The target is a DUF1311 domain-containing protein from Brevundimonas: MILSLVLALTAGPIAVQDRSDAYFSCQSQSKGAGLQACLDNALANEDRFLNAAYRAARQGLDRAETLQLRDRQRAWIRARDAACDSRAADQSDPALARAARTDCLLTWTAERNLWLENTYLTGSRK

The starting binder is a 64-residue minibinder: MSSESLSESDYRILRVFFLRYLRFKRAGDDEKAARAIDALEEYEREHGLHFSPEQKRAVLDEAR

The two are predicted to dock like this:
């Protein structure tokens, strides 16, 4: 009874509040059959951008700042991977689990890219 | 289809290096600004990319 209540109180499928705008766009464009390929491509592009943004952000940092950013990036990768593995584990359907994981990775990586830009790249006009 | 038809991904890549460059230029640190451009050129070599001078100018002007 208590275990059943806990399971009943956990969120439903990941599809409701946690799907990114990219997920809905991919779903609309692909009519379902190409959803995973569309998500994979979006993630690959965002990951490529992450590598460039990280490279740019490191320019001009001293040694202590460089090590701090590296350590933050490593910790962020571990946190992202753990969160997205948990998101996938919430899905009983393997195809939905894979899509949920990819979408989670995409969302985390896009947020990290924004953080890198705001912290290191955006020059204040002020 | 030259400098104005950059893919979204390529545009974003160019932009981040130019944002770093401009941040140092605005701070008056020409040496660090030059390092940001060197980093872009290294990135191009590592990934087999070649952005034309026209593409670079267009993206830099938009980032200002």
């Amino acid at each position: 009874m208590i275990l059943s209540l806990v399971l009943a109180l956990t969120a439903g499928p990941i599809a409701v509040q946690d799907r990114s705008d990219a997920y809905f766009s991919c779903q609309s464009q692909s009519k379902g059959a190409g959803l995973q390929a569309c998500l994979d491509n979006a993630l690959a592009n965002e990951d490529r951008f992450l590598n460039a943004a990280y490279r740019a952000a490191r320019q001009g940092l001293d040694r202590a700042e460089t090590l701090q950013l590296r350590d933050r990036q490593r910790a962020w990768i571990r946190a992202r991977d753990a969160a997205c593995d948990s998101r996938a584990a919430d899905q009983s359907d393997p195809a939905l689990a894979r899509a949920a994981r990819t979408d989670c990775l995409l969302t985390w990586t896009a947020e990290r890219n924004l953080w890198l830009e705001n912290t290191y790249l955006t020059g204040s006009r002020k | 289809m030259s400098s104005e038809s950059l893919s979204e991904s390529d545009y974003r890549i160019l932009r981040v290096f130019f944002l770093r460059y401009l941040r140092f230029k605005r701070a008056g640190d020409d040496e660090k600004a030059a390092r940001a451009i060197d980093a872009l050129e290294e990135y191009e070599r590592e990934h087999g990319l070649h952005f034309s001078p026209e593409q670079k100018r267009a993206v830099l002007d938009e980032a200002r």

Everything here, structures and binding outcomes alike, comes from a computer model's own assessment of each interface, and nothing was measured.

The site on the target is mostly helical. One stretch runs from N45 to G60, and a second includes N113, E117 and Y120, leading into a loop with L121, T122 and S124. The surface mixes small apolar patches (A52, A53, A56) with charged residues (E46, R48, R55, E117) and exposed backbone near the helix ends.

In the starting pose, the binder lays two helices on this site. Helix 1 supplies V16 and F17 to the alanine patch, R12 and R15 to the acidic residues E46 and E117, and R20 and R23 to backbone groups around A56–Q59 and T119–T122. Helix 2 contributes A39 near Q59, Y43 against A52 and R55, and E46, which pairs with the target's R55.

## Variant 1: A36S and E42N

Judged against the parent sequence, the hold of the variant with A36S and E42N on the target is predicted to be much looser, so the parent stays. Both positions are on the binder's helix 2, where A36 lightly touches the target's Q59 and E42 grazes its R55. The model finds no reliable placement for the variant, so its new contacts can't be read. One plausible factor is that E42N removes a negative charge close to the positive R55.

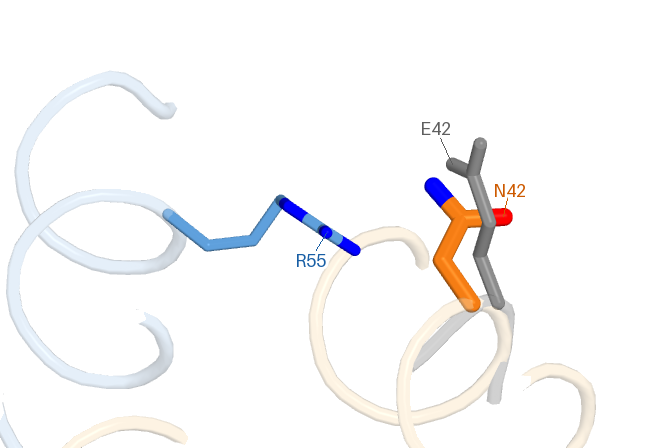
E42N, with the old side chain in gray, the new one in orange and the target's R55 in blue, the variant laid onto the earlier pose. Here and below, any dashes link polar atoms that lie close in one sampled model; some don't hold up in repeat predictions, and the text doesn't count them.

## Variant 2: R23K and H47N

In comparison to the parent sequence, the binder carrying R23K and H47N shows a predicted gain in affinity for the target, and it becomes the new parent. On helix 1, R23 hydrogen-bonds to the backbone of the target's T119, Y120 and T122 and packs on Y120. K23 instead reaches the backbone of Y120, G123 and R125. On helix 2, H47 only grazes R55, and N47 makes no lasting contact. Lysine probably suits the spot because it keeps a hydrogen-bonding positive charge with less bulk.

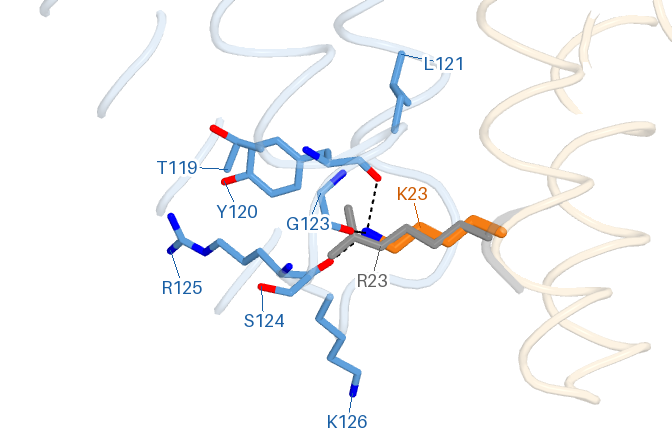
R23K, with the target's T119, Y120, L121, G123, S124, R125 and K126.

## Variant 3: S9D and Y43F

A change is made to the binder: S9D together with Y43F. The predicted outcome for binding is an improvement, and both replacements are carried forward. On helix 1, S9 packs on the target's N45; D9 keeps that packing and adds a hydrogen bond to it. On helix 2, Y43 lies against A52 and R55, while F43 shifts to N51 and A52. Dropping the hydroxyl may suit a ring resting on apolar A52, though the pair was tried together and the gain can't be divided.

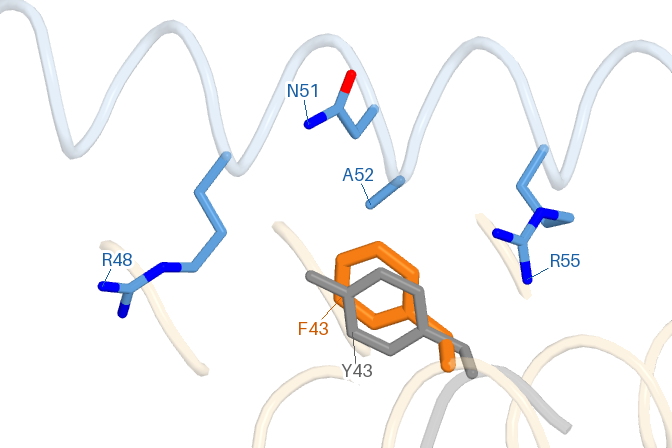
Y43F, with the target's R48, N51, A52 and R55.

## Variant 4: D9E, R12E and L19Q

Where D9E, R12E and L19Q are made, this binder's affinity is predicted to slip a long way, and the parent sequence is kept. All three sit on helix 1, and the whole pose moves. E9 leaves N45 for A75 and a salt bridge with R78. E12 gives up E46 and F49 for R72, A75 and a salt bridge with R112. Q19 merely grazes W115, where L19 had packed on E117, L121 and T122. I13, V16 and R20 each lose a contact too. R12E would place a negative charge against the target's E46, a likely reason for the old pose to fail.

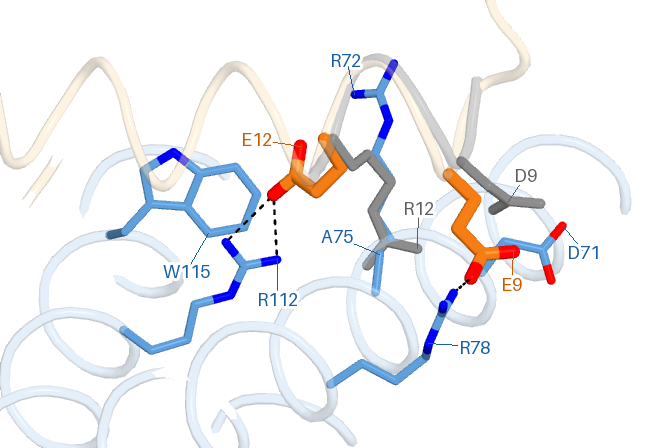
R12E and D9E, with the target's D71, R72, A75, R78, R112 and W115, the old binder laid onto the new pose.

## Variant 5: R12Y and F43Y

Looking at R12Y with F43Y, the computed binding verdict is strongly unfavorable, and the parent sequence stands. On helix 1, Y12 still packs on the target's F49 but loses the salt bridge with E46. On helix 2, Y43 goes back to A52 and R55, giving up N51. K23 also loses its hydrogen bonds to the backbone of G123 and R125. A neutral tyrosine can't replace arginine's charge opposite E46, which may be part of the cost.

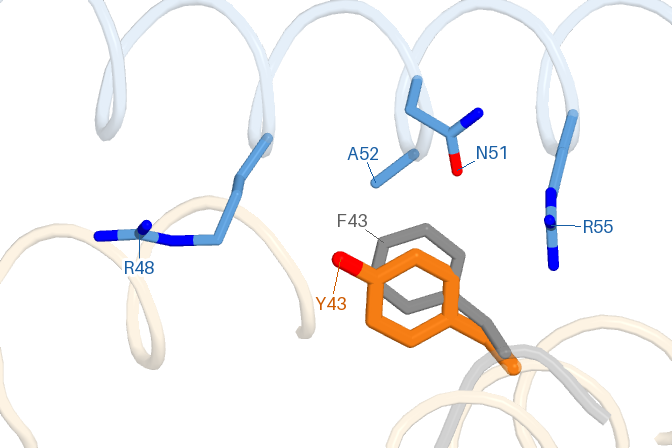
F43Y, with the target's R48, N51, A52 and R55.

## Variant 6: V16Y and A36H

Under the variant with V16Y and A36H, interaction with the target is expected to be strongly disfavored, and the parent sequence is retained. V16, on helix 1, is surrounded by the target's F49, A52, A53, A56 and L121. A36, on helix 2, has only a light touch on Q59. The model can't place this variant with confidence. Tyrosine is far larger than valine, so crowding at position 16 is a reasonable suspicion, but the two replacements aren't separated.

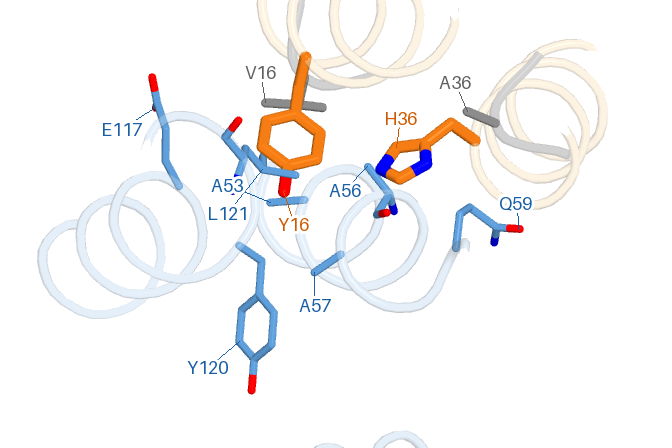
V16Y and A36H, with the target's A53, A56, A57, Q59, E117, Y120 and L121, the variant laid onto the earlier pose.

## Variant 7: L19F and E42K

Judged against the parent sequence, the hold of the variant with L19F and E42K on the target is predicted to be much looser, so neither replacement is kept. On helix 1, F19 packs only on L121, losing E117 and T122. On helix 2, K42 grazes R55 just as E42 did. V16 loses A53 and K23 loses the backbone of Y120, while F43 gains packing on R55. Lysine near R55 sets like charges close together, which may contribute.

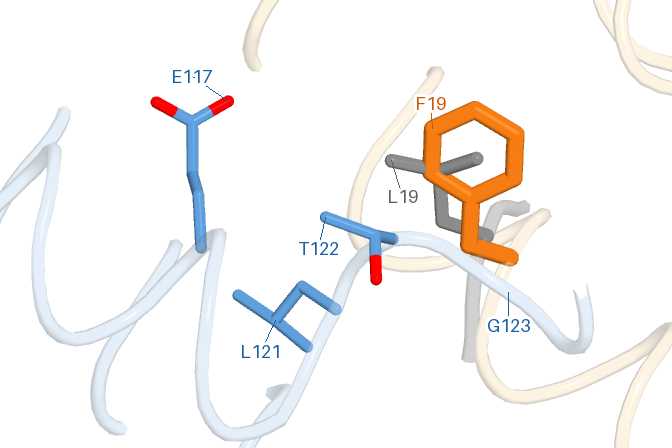
L19F, with the target's E117, L121, T122 and G123.

## Variant 8: V16M, R20L and F43M

In comparison to the parent sequence, the binder carrying V16M, R20L and F43M shows a predicted loss of affinity for the target, and the parent remains. On helix 1, M16 keeps every V16 contact except A56. L20 still packs on A56, Q59 and L121 but loses all of R20's hydrogen bonds to the backbone of A56, A57, Q59 and Y120. On helix 2, M43 trades N51 and A52 for R55. D10 gains a salt bridge with R48, and R12 takes over R15's with E117. Leucine's inability to hydrogen-bond is a likely contributor.

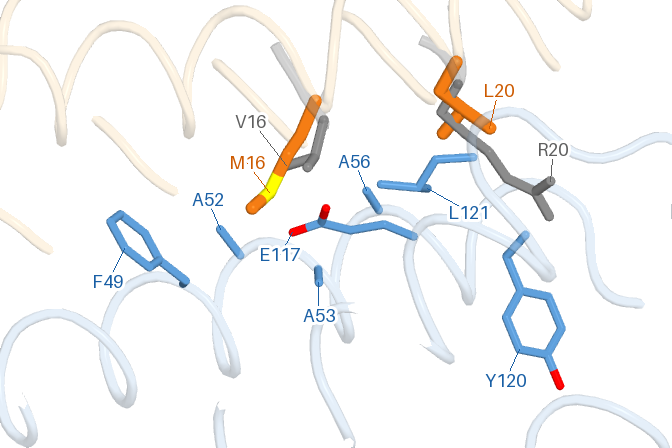
R20L and V16M, with the target's F49, A52, A53, A56, E117, Y120 and L121.

## Variant 9: L19K, R20L and A39N

A change is made to the binder: L19K, R20L and A39N. The predicted outcome for binding is a decline, and the parent sequence carries on. On helix 1, K19 holds nothing steadily, and L20 again lacks R20's hydrogen bonds. V16 loses A52, A53 and A56. Helix 2 gains polar contacts: N39 hydrogen-bonds to Q59 and packs on R55, the backbones of K32 and A36 hydrogen-bond to Q59, and E42 pairs with R55. These don't appear to repay the losses on helix 1, where a nonpolar leucine again replaces a hydrogen-bonding arginine.

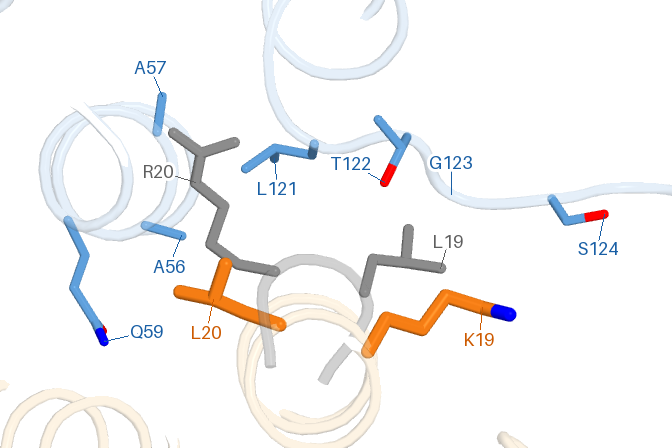
R20L and L19K, with the target's A56, A57, Q59, L121, T122, G123 and S124.

## Variant 10: R15N and F24I

Where R15N and F24I are made, this binder's affinity is predicted to be preserved, and with no gain the parent sequence stays. Both are on helix 1. N15 loses R15's salt bridge with the target's E117, while D10 gains one with R48. I24 still packs on Q59 and G60, as F24 did. L19 drops L121 and T122, and K32 loses its hydrogen bond to the backbone of G60. Isoleucine is nonpolar like phenylalanine, which may be enough at position 24.

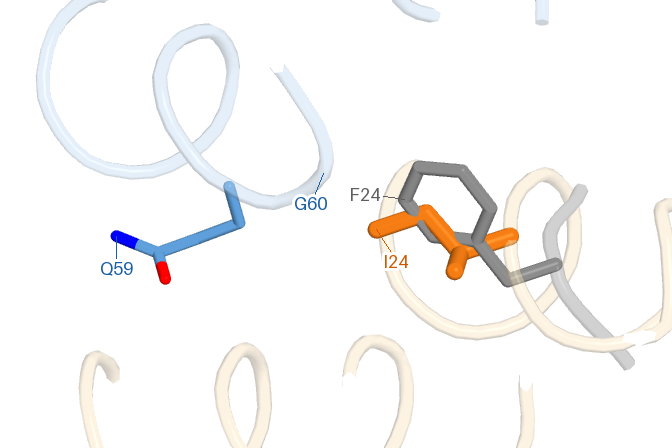
F24I, with the target's Q59 and G60.

## Variant 11: K23M and A39L

Looking at K23M with A39L, the computed binding verdict is unfavorable, and the parent sequence is kept. On helix 1, M23 has no lasting contact, whereas K23 hydrogen-bonds to the backbone of Y120, G123 and R125. On helix 2, L39 packs on Q59 much as A39 does. F43 picks up R48 and R55, but V16 loses A53, and F17 loses R55 and A56. Methionine has neither lysine's charge nor its hydrogen bonds, a probable part of the loss.

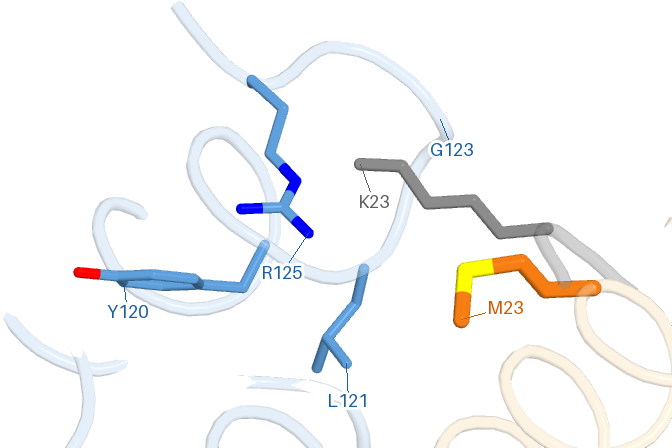
K23M, with the target's Y120, L121, G123 and R125.

## Variant 12: F17I and F43Y

Under the variant with F17I and F43Y, interaction with the target is expected to be strongly disfavored, and the parent sequence holds. F17, on helix 1, covers the target's A52, R55 and A56. F43, on helix 2, packs on N51 and A52. No trustworthy pose emerges, so the new contacts are unknown. Isoleucine lacks the aromatic ring that covers this patch, which may matter, but F43Y changes the neighboring surface at the same time.

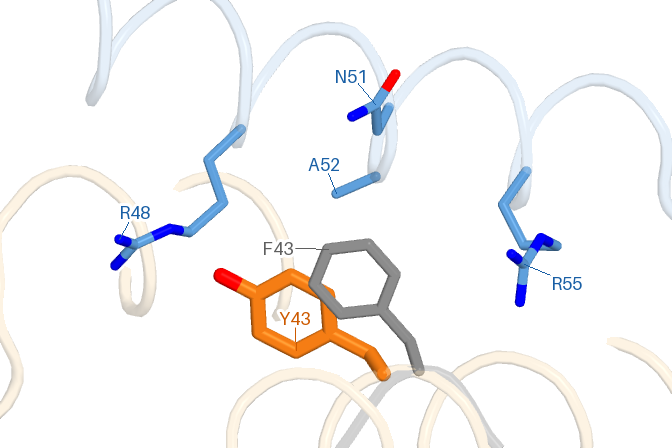
F43Y, with the target's R48, N51, A52 and R55, the variant laid onto the earlier pose.

## Variant 13: F17W and L19F

Judged against the parent sequence, the hold of the variant with F17W and L19F on the target is predicted to be much looser, and the parent is unchanged. Both positions lie on helix 1: F17 against A52, R55 and A56, and L19 against E117, L121 and T122. The model is unsure where this binder sits. Both replacements are larger than what they replace, so lack of room is a fair inference, without showing which one matters more.

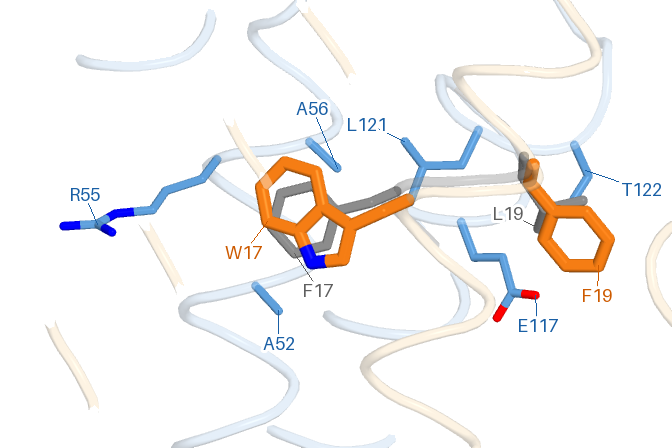
F17W and L19F, with the target's A52, R55, A56, E117, L121 and T122.

## Variant 14: R20L, K23R and D29N

In comparison to the parent sequence, the binder carrying R20L, K23R and D29N shows a predicted loss of affinity for the target, so the parent is retained. On helix 1, L20 packs on A56 and Q59 without R20's hydrogen bonds. R23 reaches only the backbone of Y120 and lies near the like-charged R125. D29, in the loop between the helices, touches nothing steadily before or after. V16 loses A52, A53 and A56, while I13 gains F49, and A39 and E42 gain R55. The missing hydrogen bonds at position 20 probably count here as well.

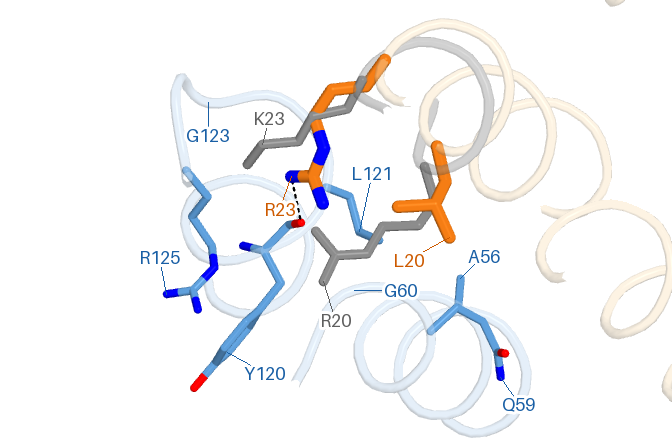
R20L and K23R, with the target's A56, Q59, G60, Y120, L121, G123 and R125.

## Variant 15: R20K and R35V

A change is made to the binder: R20K with R35V. The predicted outcome for binding is no change, and the parent sequence stays in place. On helix 1, K20 hydrogen-bonds to the backbone of A57, Q59, Y120 and K126 and packs on Q59 and L121, losing A56. On helix 2, V35 grazes Q59 as R35 did, and F43 gains R55. Lysine keeps both the positive charge and the hydrogen bonding, which plausibly explains why it is tolerated.

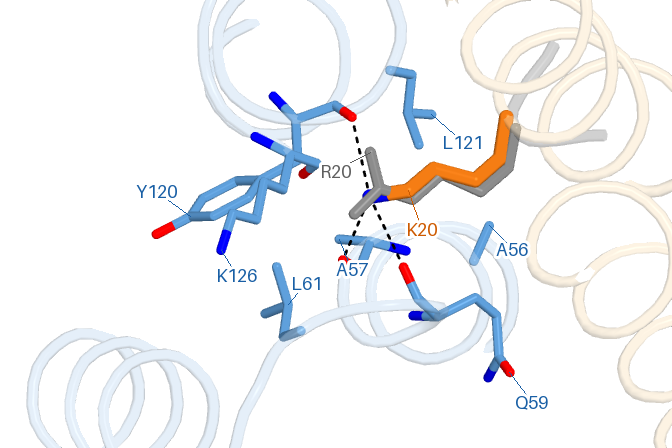
R20K, with the target's A56, A57, Q59, L61, Y120, L121 and K126.

## Variant 16: F17L and N47A

Where F17L and N47A are made, this binder's affinity is predicted to slip a long way, and the parent sequence remains. F17, on helix 1, packs on A52, R55 and A56. N47, on helix 2, has no steady contact to lose, so suspicion falls on F17L, though it isn't tested alone. The model offers no dependable pose. Leucine, like isoleucine, is nonpolar but lacks the ring, and that may leave the patch poorly covered.

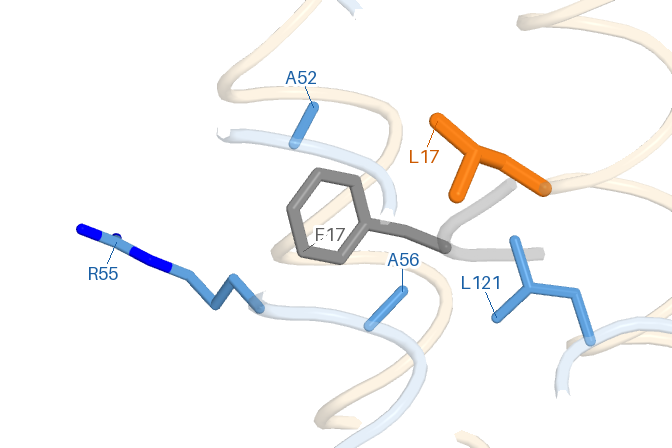
F17L, with the target's A52, R55, A56 and L121.

## Variant 17: R20K and A36W

Looking at R20K with A36W, the computed binding verdict is strongly unfavorable, and the parent sequence stays. R20K left the prediction unchanged beside R35V, which points toward A36W without proving it. A36, on helix 2, barely meets the target's Q59. The placement is again too uncertain to read new contacts. Tryptophan is vastly bigger than alanine and may force the helix away from the surface.

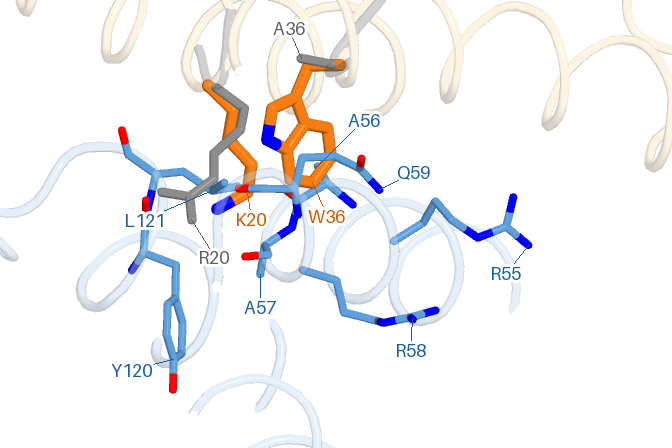
R20K and A36W, with the target's R55, A56, A57, R58, Q59, Y120 and L121, the variant laid onto the earlier pose.

## Variant 18: F18L, R20Q and A36T

Under the variant with F18L, R20Q and A36T, interaction with the target is expected to be favored, and all three replacements enter the parent sequence. On helix 1, position 18 has no steady contact before or after. Q20 keeps a hydrogen bond to the backbone of A56 and packs on A56 and L121, giving up R20's wider reach. On helix 2, T36 packs on Q59, and R35 now hydrogen-bonds to the backbone of Q59. D10 pairs with R48 and I13 gains F49, while R15 loses E117, V16 loses A56 and L19 loses L121. Threonine's modest extra size may help at 36, but the gain belongs to the trio.

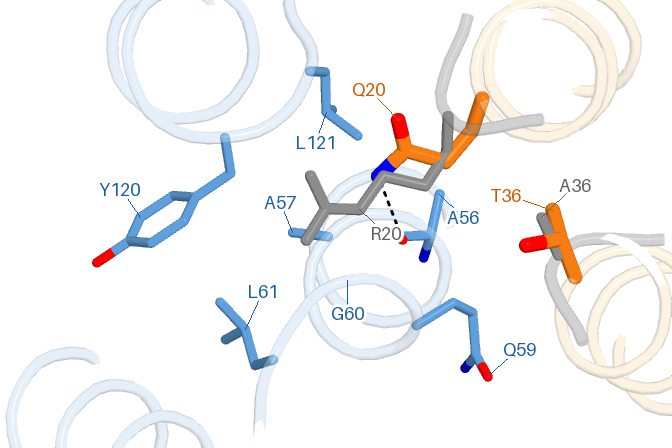
R20Q and A36T, with the target's A56, A57, Q59, G60, L61, Y120 and L121.

## Variant 19: R15L and E46L

Judged against the parent sequence, the hold of the variant with R15L and E46L on the target is predicted to be neither firmer nor looser, so the parent is kept. On helix 1, R15 already lacks a steady contact, and L15 has none either. On helix 2, L46 loses the binder's salt bridge with R55 and only grazes it. K23 gains packing on S124, and F43 gains packing on R55, which may offset the missing charge pair.

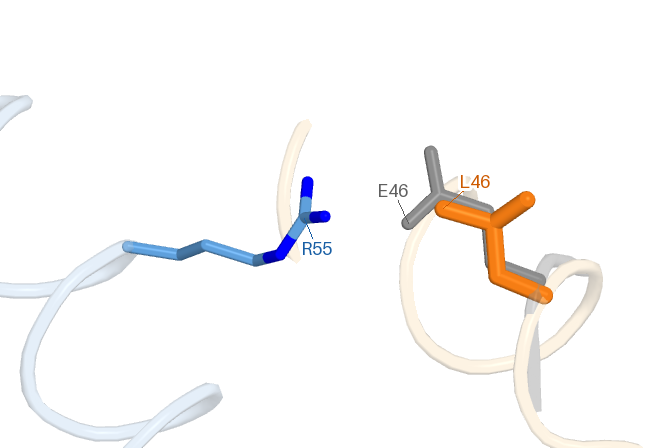
E46L, with the target's R55.

## The final design

The best design of the run is the parent sequence left after the last variant: MSSESLSEDDYRILRVFLLQYLKFKRAGDDEKAARTIDALEEFERENGLHFSPEQKRAVLDEAR

It carries S9D, F18L, R20Q, R23K, A36T, Y43F and H47N, and is predicted to bind far better than the starting design, with a confident interface.

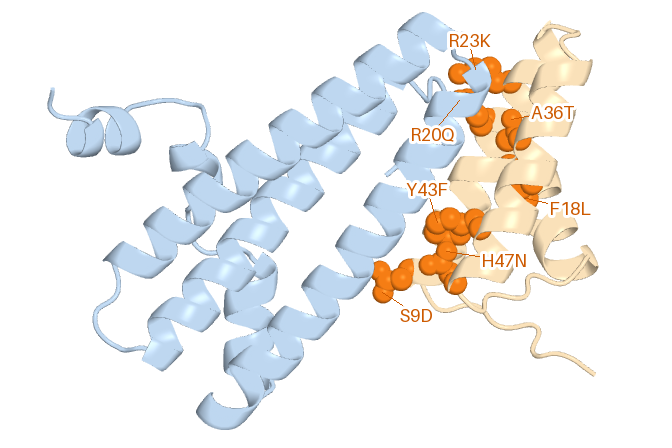
The whole final complex, target in pale blue and binder in pale orange, with the side chains that differ from the start as orange spheres.

## What this target wants from a binder

The predictions favor a snug, mostly apolar core on helix 1. Position 17 wants phenylalanine: isoleucine, leucine and tryptophan all come with large predicted losses, though always with a partner replacement. Position 16, facing F49, A52 and L121, favors compact valine over methionine or tyrosine. Leucine is the safest choice at 19, since glutamine, phenylalanine and lysine all appear in weaker variants.

Around that core, polar side chains should match the target. Position 12 favors arginine, which pairs with the target's E46, and position 9 favors aspartate beside N45. Position 20 wants a side chain that can hydrogen-bond to backbone: lysine is tolerated in one pairing, glutamine belongs to an improved trio, and leucine appears in three weaker variants. Lysine looks best at 23, ahead of methionine and arginine.

On helix 2, phenylalanine is favored at 43 over tyrosine or methionine. Position 36 seems to accept threonine, while histidine and tryptophan are risky, and even serine appears in a much weaker variant. Alanine is best left at 39, and glutamate at 42, near R55.

Some contacts look expendable. Replacing R15, F24, R35 or the binder's own E46 leaves the prediction about level in the pairs tried. The main things to avoid are negative charge facing E46, oversized side chains over the alanine patch, and greasy replacements where the target's backbone offers hydrogen bonds. Most replacements were tested in company, so these remain leanings of the model rather than settled rules.